# A minibinder against a Kribbella ABM domain

The surface covered by the binder centered on an exposed strand, where a tryptophan and a phenylalanine offered broad faces for packing. Helices bearing polar and hydrophobic side chains flanked it, and loops formed the rim. The target was an ABM domain-containing protein from Kribbella, and the binder was a 92-residue miniprotein. All structures and binding effects described here were inferred by computation, not observed.

Target sequence: METFEVRIAGFADVDEALAMQETVARVLCPEQEHNGPCEVPWGFSVDGPDQLVLGIYATAEKAASVVEDVRPAVEPREVTLMNGTPGRFDELADQYRIEHPAR

Starting binder sequence: SIKEAVFRTLLGLLERFKEFYDDPEAYNELKSAADIAEKAMEGSGEEFMNAAFKFYSIFKKESKKKKKKKKISVESSLRALIAAKKILEAQQ

A model of the two together, with the target as the first chain:
Amino acid sequence: METFEVRIAGFADVDEALAMQETVARVLCPEQEHNGPCEVPWGFSVDGPDQLVLGIYATAEKAASVVEDVRPAVEPREVTLMNGTPGRFDELADQYRIEHPAR
Amino acid sequence: SIKEAVFRTLLGLLERFKEFYDDPEAYNELKSAADIAEKAMEGSGEEFMNAAFKFYSIFKKESKKKKKKKKISVESSLRALIAAKKILEAQQ
């Protein structure tokens, strides 16, 4: 498992990027009020005023699946999958371990 | 350790706060709360988690002050903190 970044472009400003977070979170974890961990941990960052960055800790196969689930939800915005930036989302691996002990 | 994992989660939230908001005073308040949590790592699991949730409380308070319709999502981080609390309680 590794950290990946799913980059969503086309925002006019940070406020617009912030507003997209809920839509993406529901793709990753459809039942917001469900007790228990979602399949993968995630976090949000920004690159410049126009890109929302979704960090995830997942297998490469799961990361590709996340991208294809996110893409229709954020149309017509461009979605790109990239390897995680060293140091950017280091906490996600720890969050996975906390939520999935002894596994 | 679980405490180290939680502390790194707090540092991640601190960095997200800086990236999304331009508020040095609020950032410094959060940094101070993170430093307190770091010191509390040497204490009991309960003492540490209390400090970690204090950081989270300040994060929510300062986020609410940002007159924005939407705020930084903390859902995933909060799930991890809740899970960590359960683990540390079970070890006691």

Binder helix 1 ran from target I98 past E91 to the strand around S45. A binder loop lay against target L18 and Q21, and helix 4 crossed target W42 and Q95. Each design was made from, and compared with, the best one so far, called the working design.

## The binder loop and the contact helices

Through K70→R/A80→L the starting binder was modified, and its predicted affinity fell. In the loop, R70 formed a salt bridge with target D15 but left A19, while L80 in helix 4 reached target I98. Binder T9 lost its hydrogen bond to target Q95, so the added contacts came with losses elsewhere.

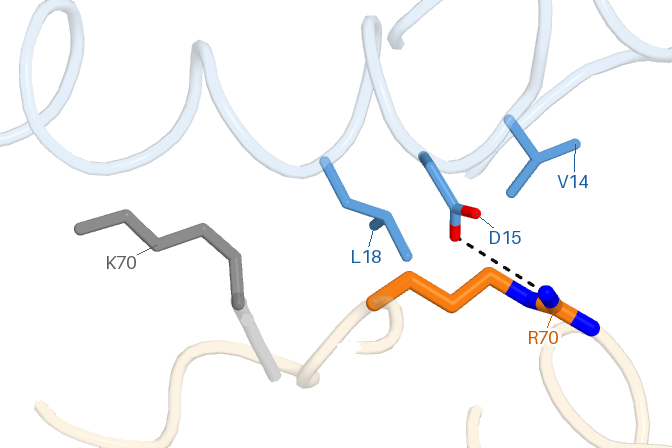
K70→R beside target V14, D15 and L18, with the old binder laid onto the new pose, the old side chain gray, the new one orange and target residues blue. In every panel, a dashed line is a polar contact in that particular model; a bond that most other predictions lack is treated as absent in the text.

Incorporating E19→R/A80→R reduced predicted affinity. The charge reversal in helix 1 traded a hydrogen bond to target S45 for one to the V46 backbone and a salt bridge with D47. It also placed a positive charge near target R88, a possible source of repulsion. Binder R80 still packed against target Q95.

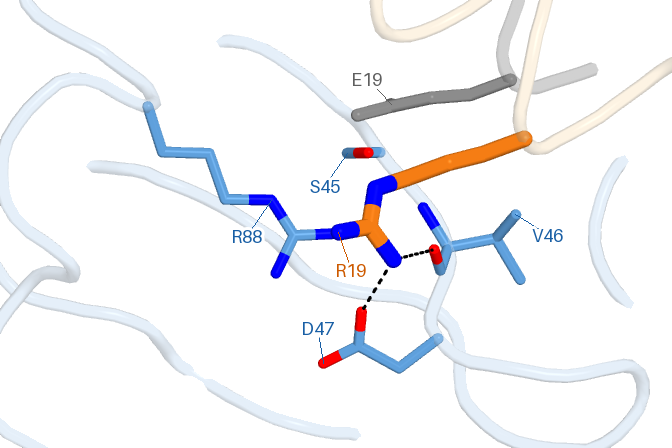
E19→R with target S45, V46, D47 and R88.

As a result of F20→H/S73→L, computed affinity roughly held. Binder F20 had covered target V14, L18, F44, S45 and V46, whereas the more polar histidine touched only L18. In the loop, L73 added packing on target W42, which may have offset that loss. The starting binder remained the working design.

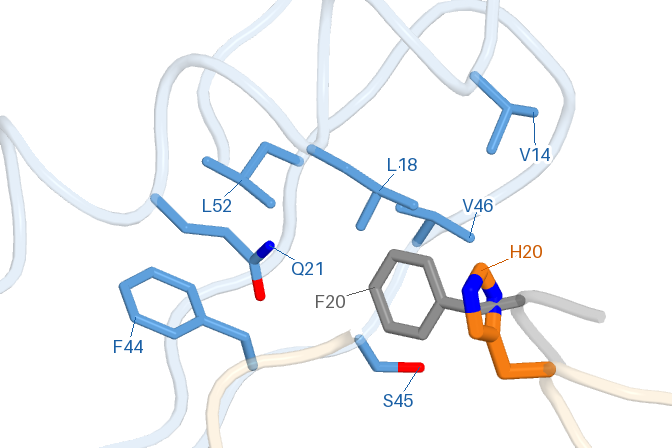
F20→H among target V14, L18, Q21, F44, S45, V46 and L52.

Relative to the working design, S76→F/R79→Y made the modelled interaction much weaker. In helix 4, S76 had hydrogen-bonded to the backbone of target W42. Phenylalanine packed more widely but had no hydroxyl to make that bond, and Y79 settled on the target loop from H34 to P37. The added aromatic surface apparently did not compensate.

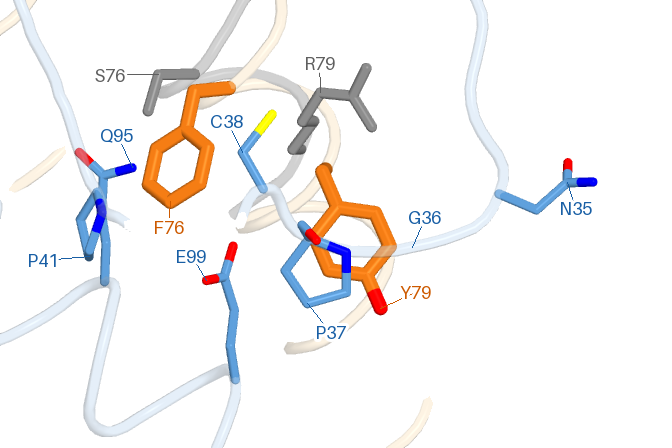
S76→F/R79→Y with target N35, G36, P37, C38, P41, Q95 and E99.

## The strand and its neighbors

With S73→A alone, predicted affinity rose. Alanine kept the backbone hydrogen bond to target Q21 and the packing on Q21 and F44, and also touched W42. A methyl group probably suited this aromatic patch better than a hydroxyl, which is costly to strip of water. Although binder K68 and K71 lost polar contacts, this became the working design.

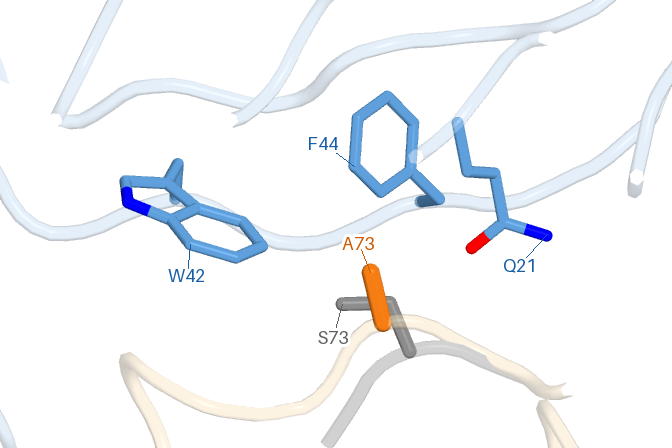
S73→A against target Q21, W42 and F44.

Introducing F20→R/I72→T lowered computed affinity. Arginine hydrogen-bonded to the backbone of target F44 but gave up V14, S45, V46 and L52, suggesting that a charged group fitted this largely hydrophobic patch poorly. The loop mutation removed only a glancing contact with target L18 and Q21.

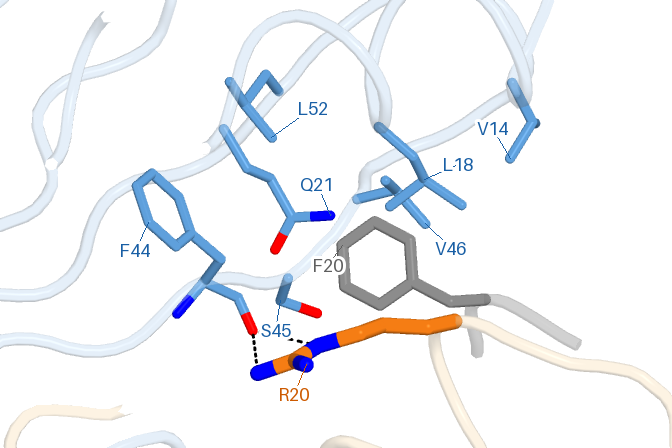
F20→R among target V14, L18, Q21, F44, S45, V46 and L52.

Following I2→V/A5→I/R16→Q, all in helix 1, predicted affinity dropped sharply. Binder R16 had made a salt bridge with target E91 and a hydrogen bond to the R88 backbone, and neutral glutamine kept neither, resting on F44 instead. Binder I5 retained alanine's partners and position 2 had scarcely touched the target, making arginine's loss the likeliest cause.

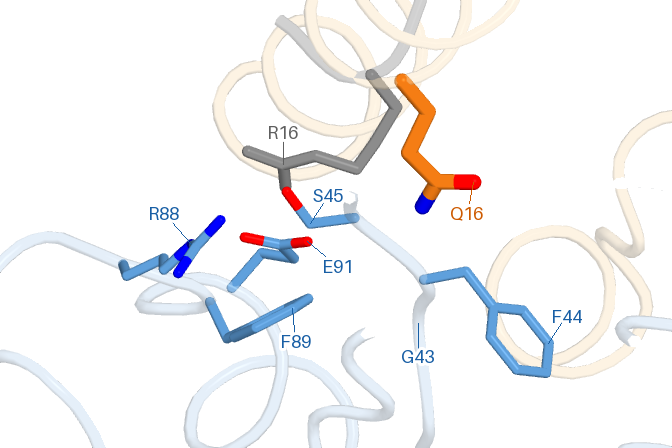
R16→Q near target G43, F44, S45, R88, F89 and E91.

Compared with the working design, F20→M/R79→S left the modelled interaction about as strong. Flexible, nonpolar methionine preserved packing on target L18, F44, S45 and V46. Binder S79 replaced a salt bridge to target E99 with a hydrogen bond and gave up C38. Neither original side chain seemed indispensable, but the pair was not carried forward.

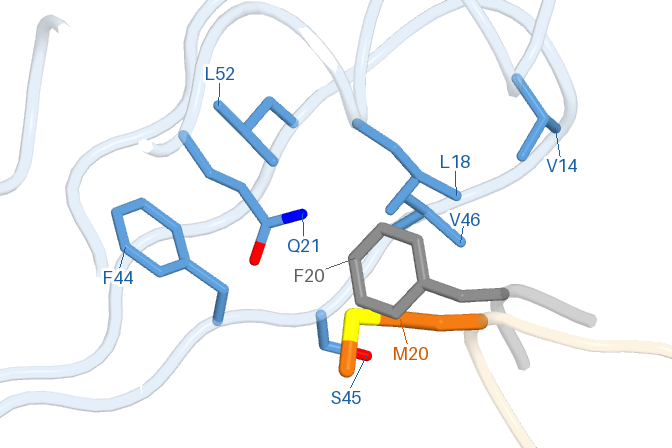
F20→M among target V14, L18, Q21, F44, S45, V46 and L52.

## The charged flanks and target Q95

When the binder was modified by R16→A/E75→Y, its predicted affinity fell steeply. The mutations removed the charges behind two salt bridges, binder R16 to target E91 and binder E75 to target R26. The complex could not be modelled with confidence, so the new contacts and each mutation's share of the loss remained unknown.

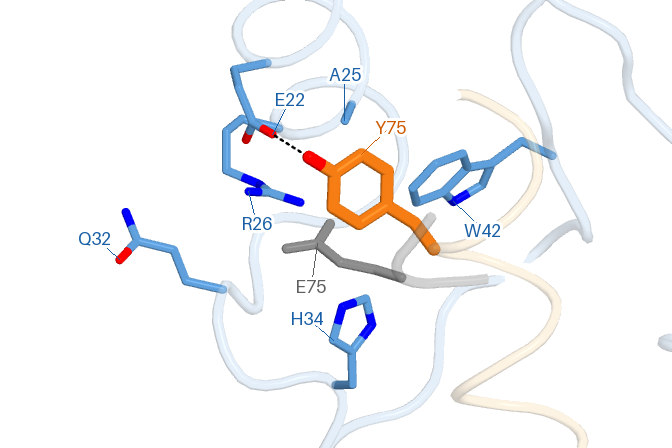
E75→Y near target E22, A25, R26, Q32, H34 and W42.

Incorporating R16→K/K70→Y greatly reduced computed affinity. Lysine kept the salt bridge with target E91 but lost the packing on S45 and the bond to the R88 backbone. Binder Y70 made no lasting contact where K70 had packed on target L18. Charge alone may not replace arginine's broad, hydrogen-bonding tip, though the loop mutation could also have been responsible.

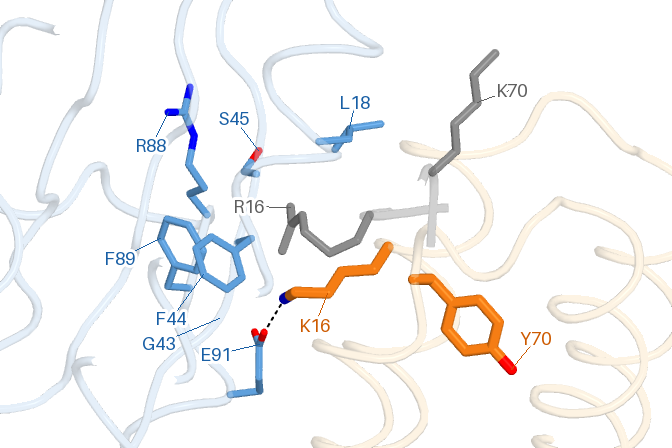
R16→K/K70→Y with target L18, G43, F44, S45, R88, F89 and E91.

As a result of T9→I/V74→S, predicted affinity increased. In helix 1, isoleucine exchanged threonine's hydrogen bond to target Q95 for packing on E91 and Q95, whose side-chain carbons can support nonpolar contact. Binder S76 gained a backbone hydrogen bond to Q95, while S74 had no stable partner. The two mutations entered the working design together, their separate contributions unresolved.

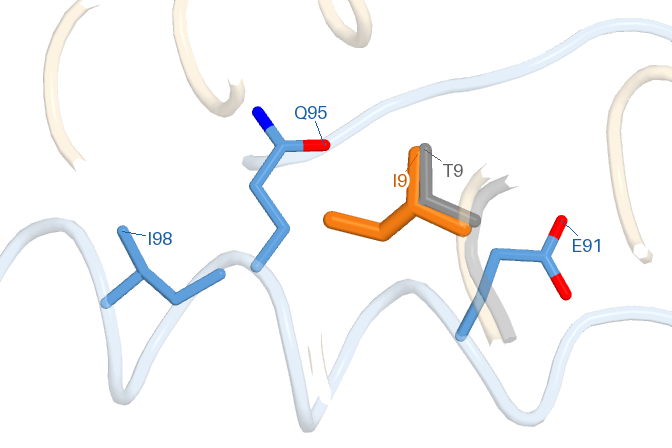
T9→I beside target E91, Q95 and I98.

## The target L18 patch and the rim

Relative to the working design, F20→I/K70→H/K71→P made the predicted interaction stronger. Binder I20 packed on target L18, S45 and V46 but left F44. Binder H70 traded a salt bridge with target D15 for packing on D15, L18 and A19. Proline kept the backbone bond to target Q21 and may have stiffened the loop. Binder E19 also gained a salt bridge with target R88, and all three mutations were carried forward.

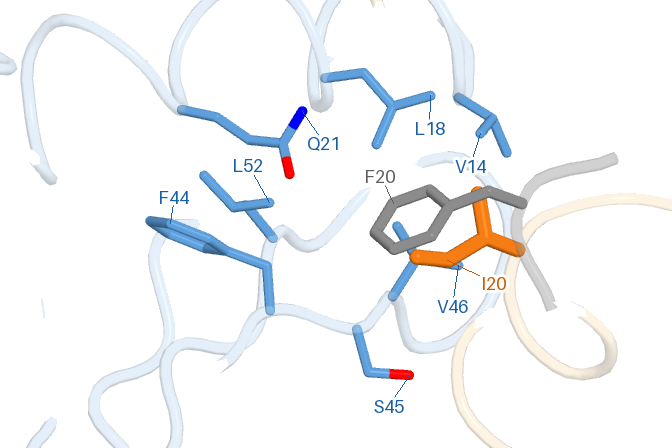
F20→I among target V14, L18, Q21, F44, S45, V46 and L52.

Through K69→R/A73→L/R79→H, computed affinity declined. Binder R69 made no persistent contact, and L73 kept alanine's partners while adding target E22. Binder H79 left target C38 for G36 and P37. That shift along the rim may have contributed, although no single cause was isolated.

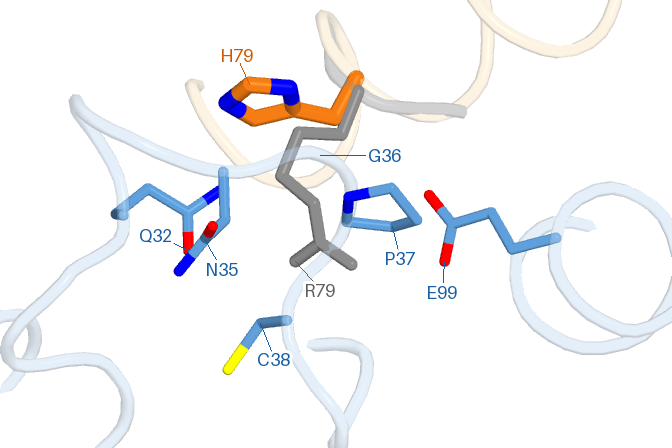
R79→H near target Q32, N35, G36, P37, C38 and E99.

Introducing H70→K alone reduced predicted affinity. Lysine still packed on target L18 and A19 but lost D15, and binder S77 lost its hydrogen bond to target Q95. This reversion showed that histidine was favored in this context, perhaps because its compact ring lay against the target helix better than a flexible chain.

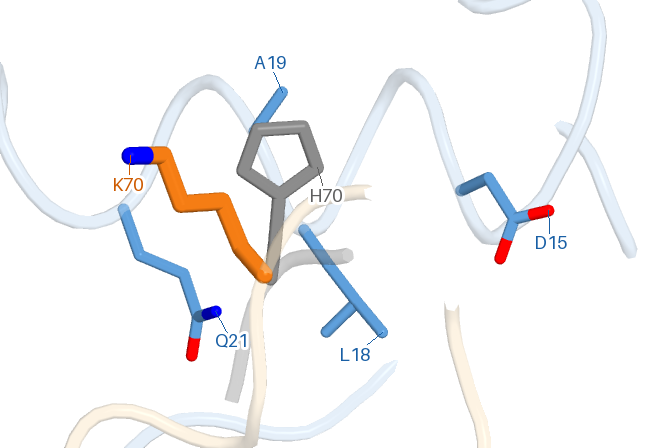
H70→K beside target D15, L18, A19 and Q21.

Following S76→N/R79→K, modelled affinity decreased greatly. Binder N76 preserved serine's contacts with target W42 and Q95, while K79 moved from target C38 to H34. These modest contact changes did not explain the size of the loss.

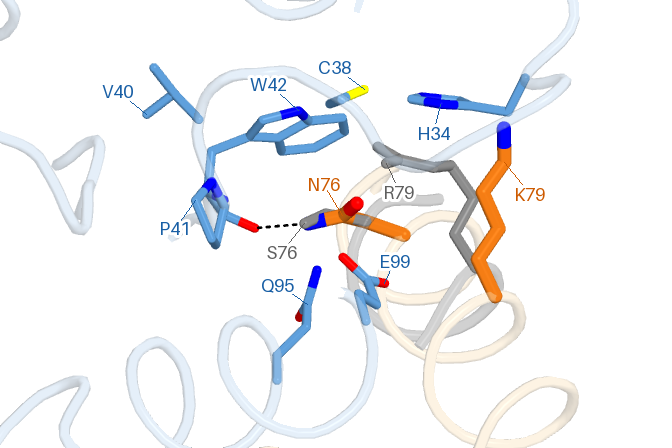
S76→N/R79→K with target H34, C38, V40, P41, W42, Q95 and E99.

Compared with the working design, A73→Y made the predicted interaction neither clearly stronger nor weaker. Tyrosine retained all of alanine's contacts and added packing and a hydrogen bond with target E22. The site evidently had room for a large ring, but the extra contacts brought no advantage, and alanine stayed.

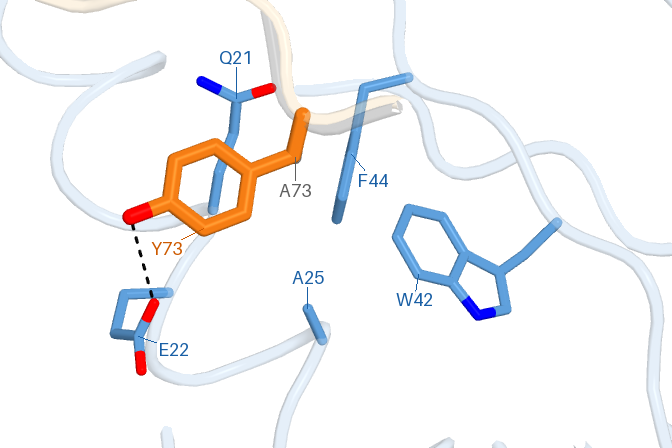
A73→Y against target Q21, E22, A25, W42 and F44.

With I20→L/H70→K, the binder's computed affinity fell. Leucine gained target F44 but lost V46, and the binder loop rearranged. Binder K70 formed a salt bridge with target E22, while P71 and A73 both lost their backbone hydrogen bonds to target Q21, plausibly loosening the loop's hold.

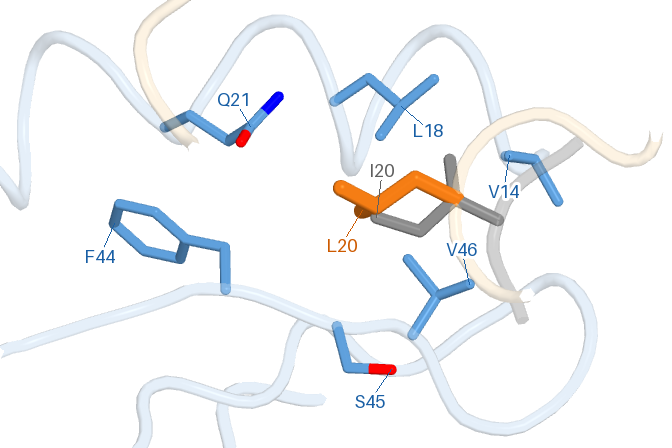
I20→L, in the double mutant, among target V14, L18, Q21, F44, S45 and V46.

Incorporating I20→L alone sharply reduced predicted affinity. Leucine again exchanged target V46 for F44, binder H70 lost target L18 and A19, and P71 lost its bond to target Q21. Leucine and isoleucine differ only in branching, so shape at position 20 appeared to influence how the loop sat. The loss exceeded that of the double mutant, a reminder that mutational effects need not add.

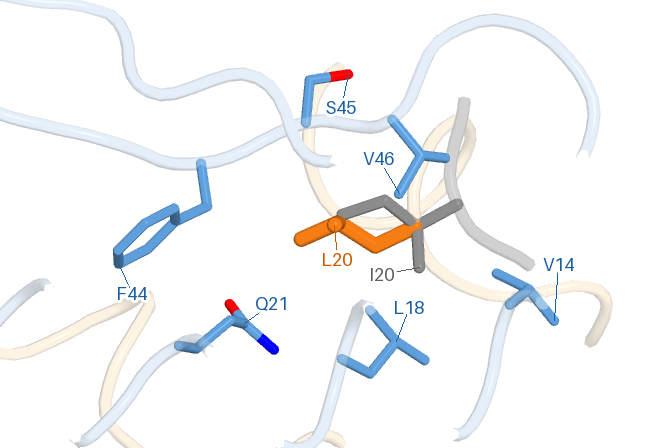
I20→L, as a single mutation, among target V14, L18, Q21, F44, S45 and V46.

As a result of E15→I/R16→F/R79→Q, computed affinity decreased markedly. Binder I15 had no steady partner, F16 rested on target F44 without a salt bridge to E91, and Q79 left target C38 for G36 and P37. Binder E19 also lost its salt bridge with target R88. Losing both charge pairs along helix 1 probably contributed.

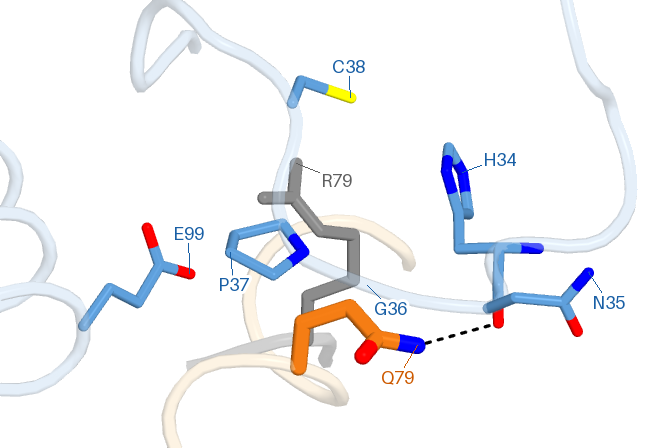
R79→Q near target H34, N35, G36, P37, C38 and E99.

## The complete interface

The best design overall carried T9→I/F20→I/K70→H/K71→P/S73→A/V74→S. It was predicted to bind far better than the starting binder, and its interface was modelled with confidence.

Final binder sequence: SIKEAVFRILLGLLERFKEIYDDPEAYNELKSAADIAEKAMEGSGEEFMNAAFKFYSIFKKESKKKKKKHPIASESSLRALIAAKKILEAQQ

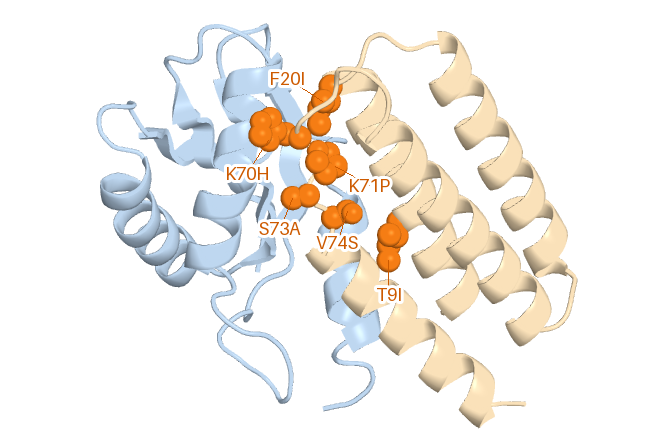
The whole final complex, with the target pale blue, the binder pale orange and side chains that differ from the start as orange spheres.

## What the target favored

The predictions favored nonpolar packing near the strand, framed by charge pairs. On helix 1, they favored isoleucine at position 20 against target L18 and V46, and R16 opposite target E91. Every design that replaced R16 fared far worse, although each carried other mutations. Binder I9 packed on target Q95, while R8 and E19 paired with target D94 and R88.

In the loop, the predictions favored H70 against the target helix, backbone hydrogen bonds from positions 71 and 73 to target Q21, and alanine at 73, where tyrosine was also tolerated. On helix 4, they favored keeping E75 opposite target R26, the small hydroxyl of S76 at target W42, and R79 by target C38, with A84 and I87 covering target I98.

The clearest mutation to avoid was leucine at position 20. Less certainly, since other mutations accompanied them, the predictions disfavored arginine at 19 or 20, larger side chains at 76 or 80, and replacements at 79 that drifted toward target H34 to P37. Extra contacts alone did not reliably improve predicted binding.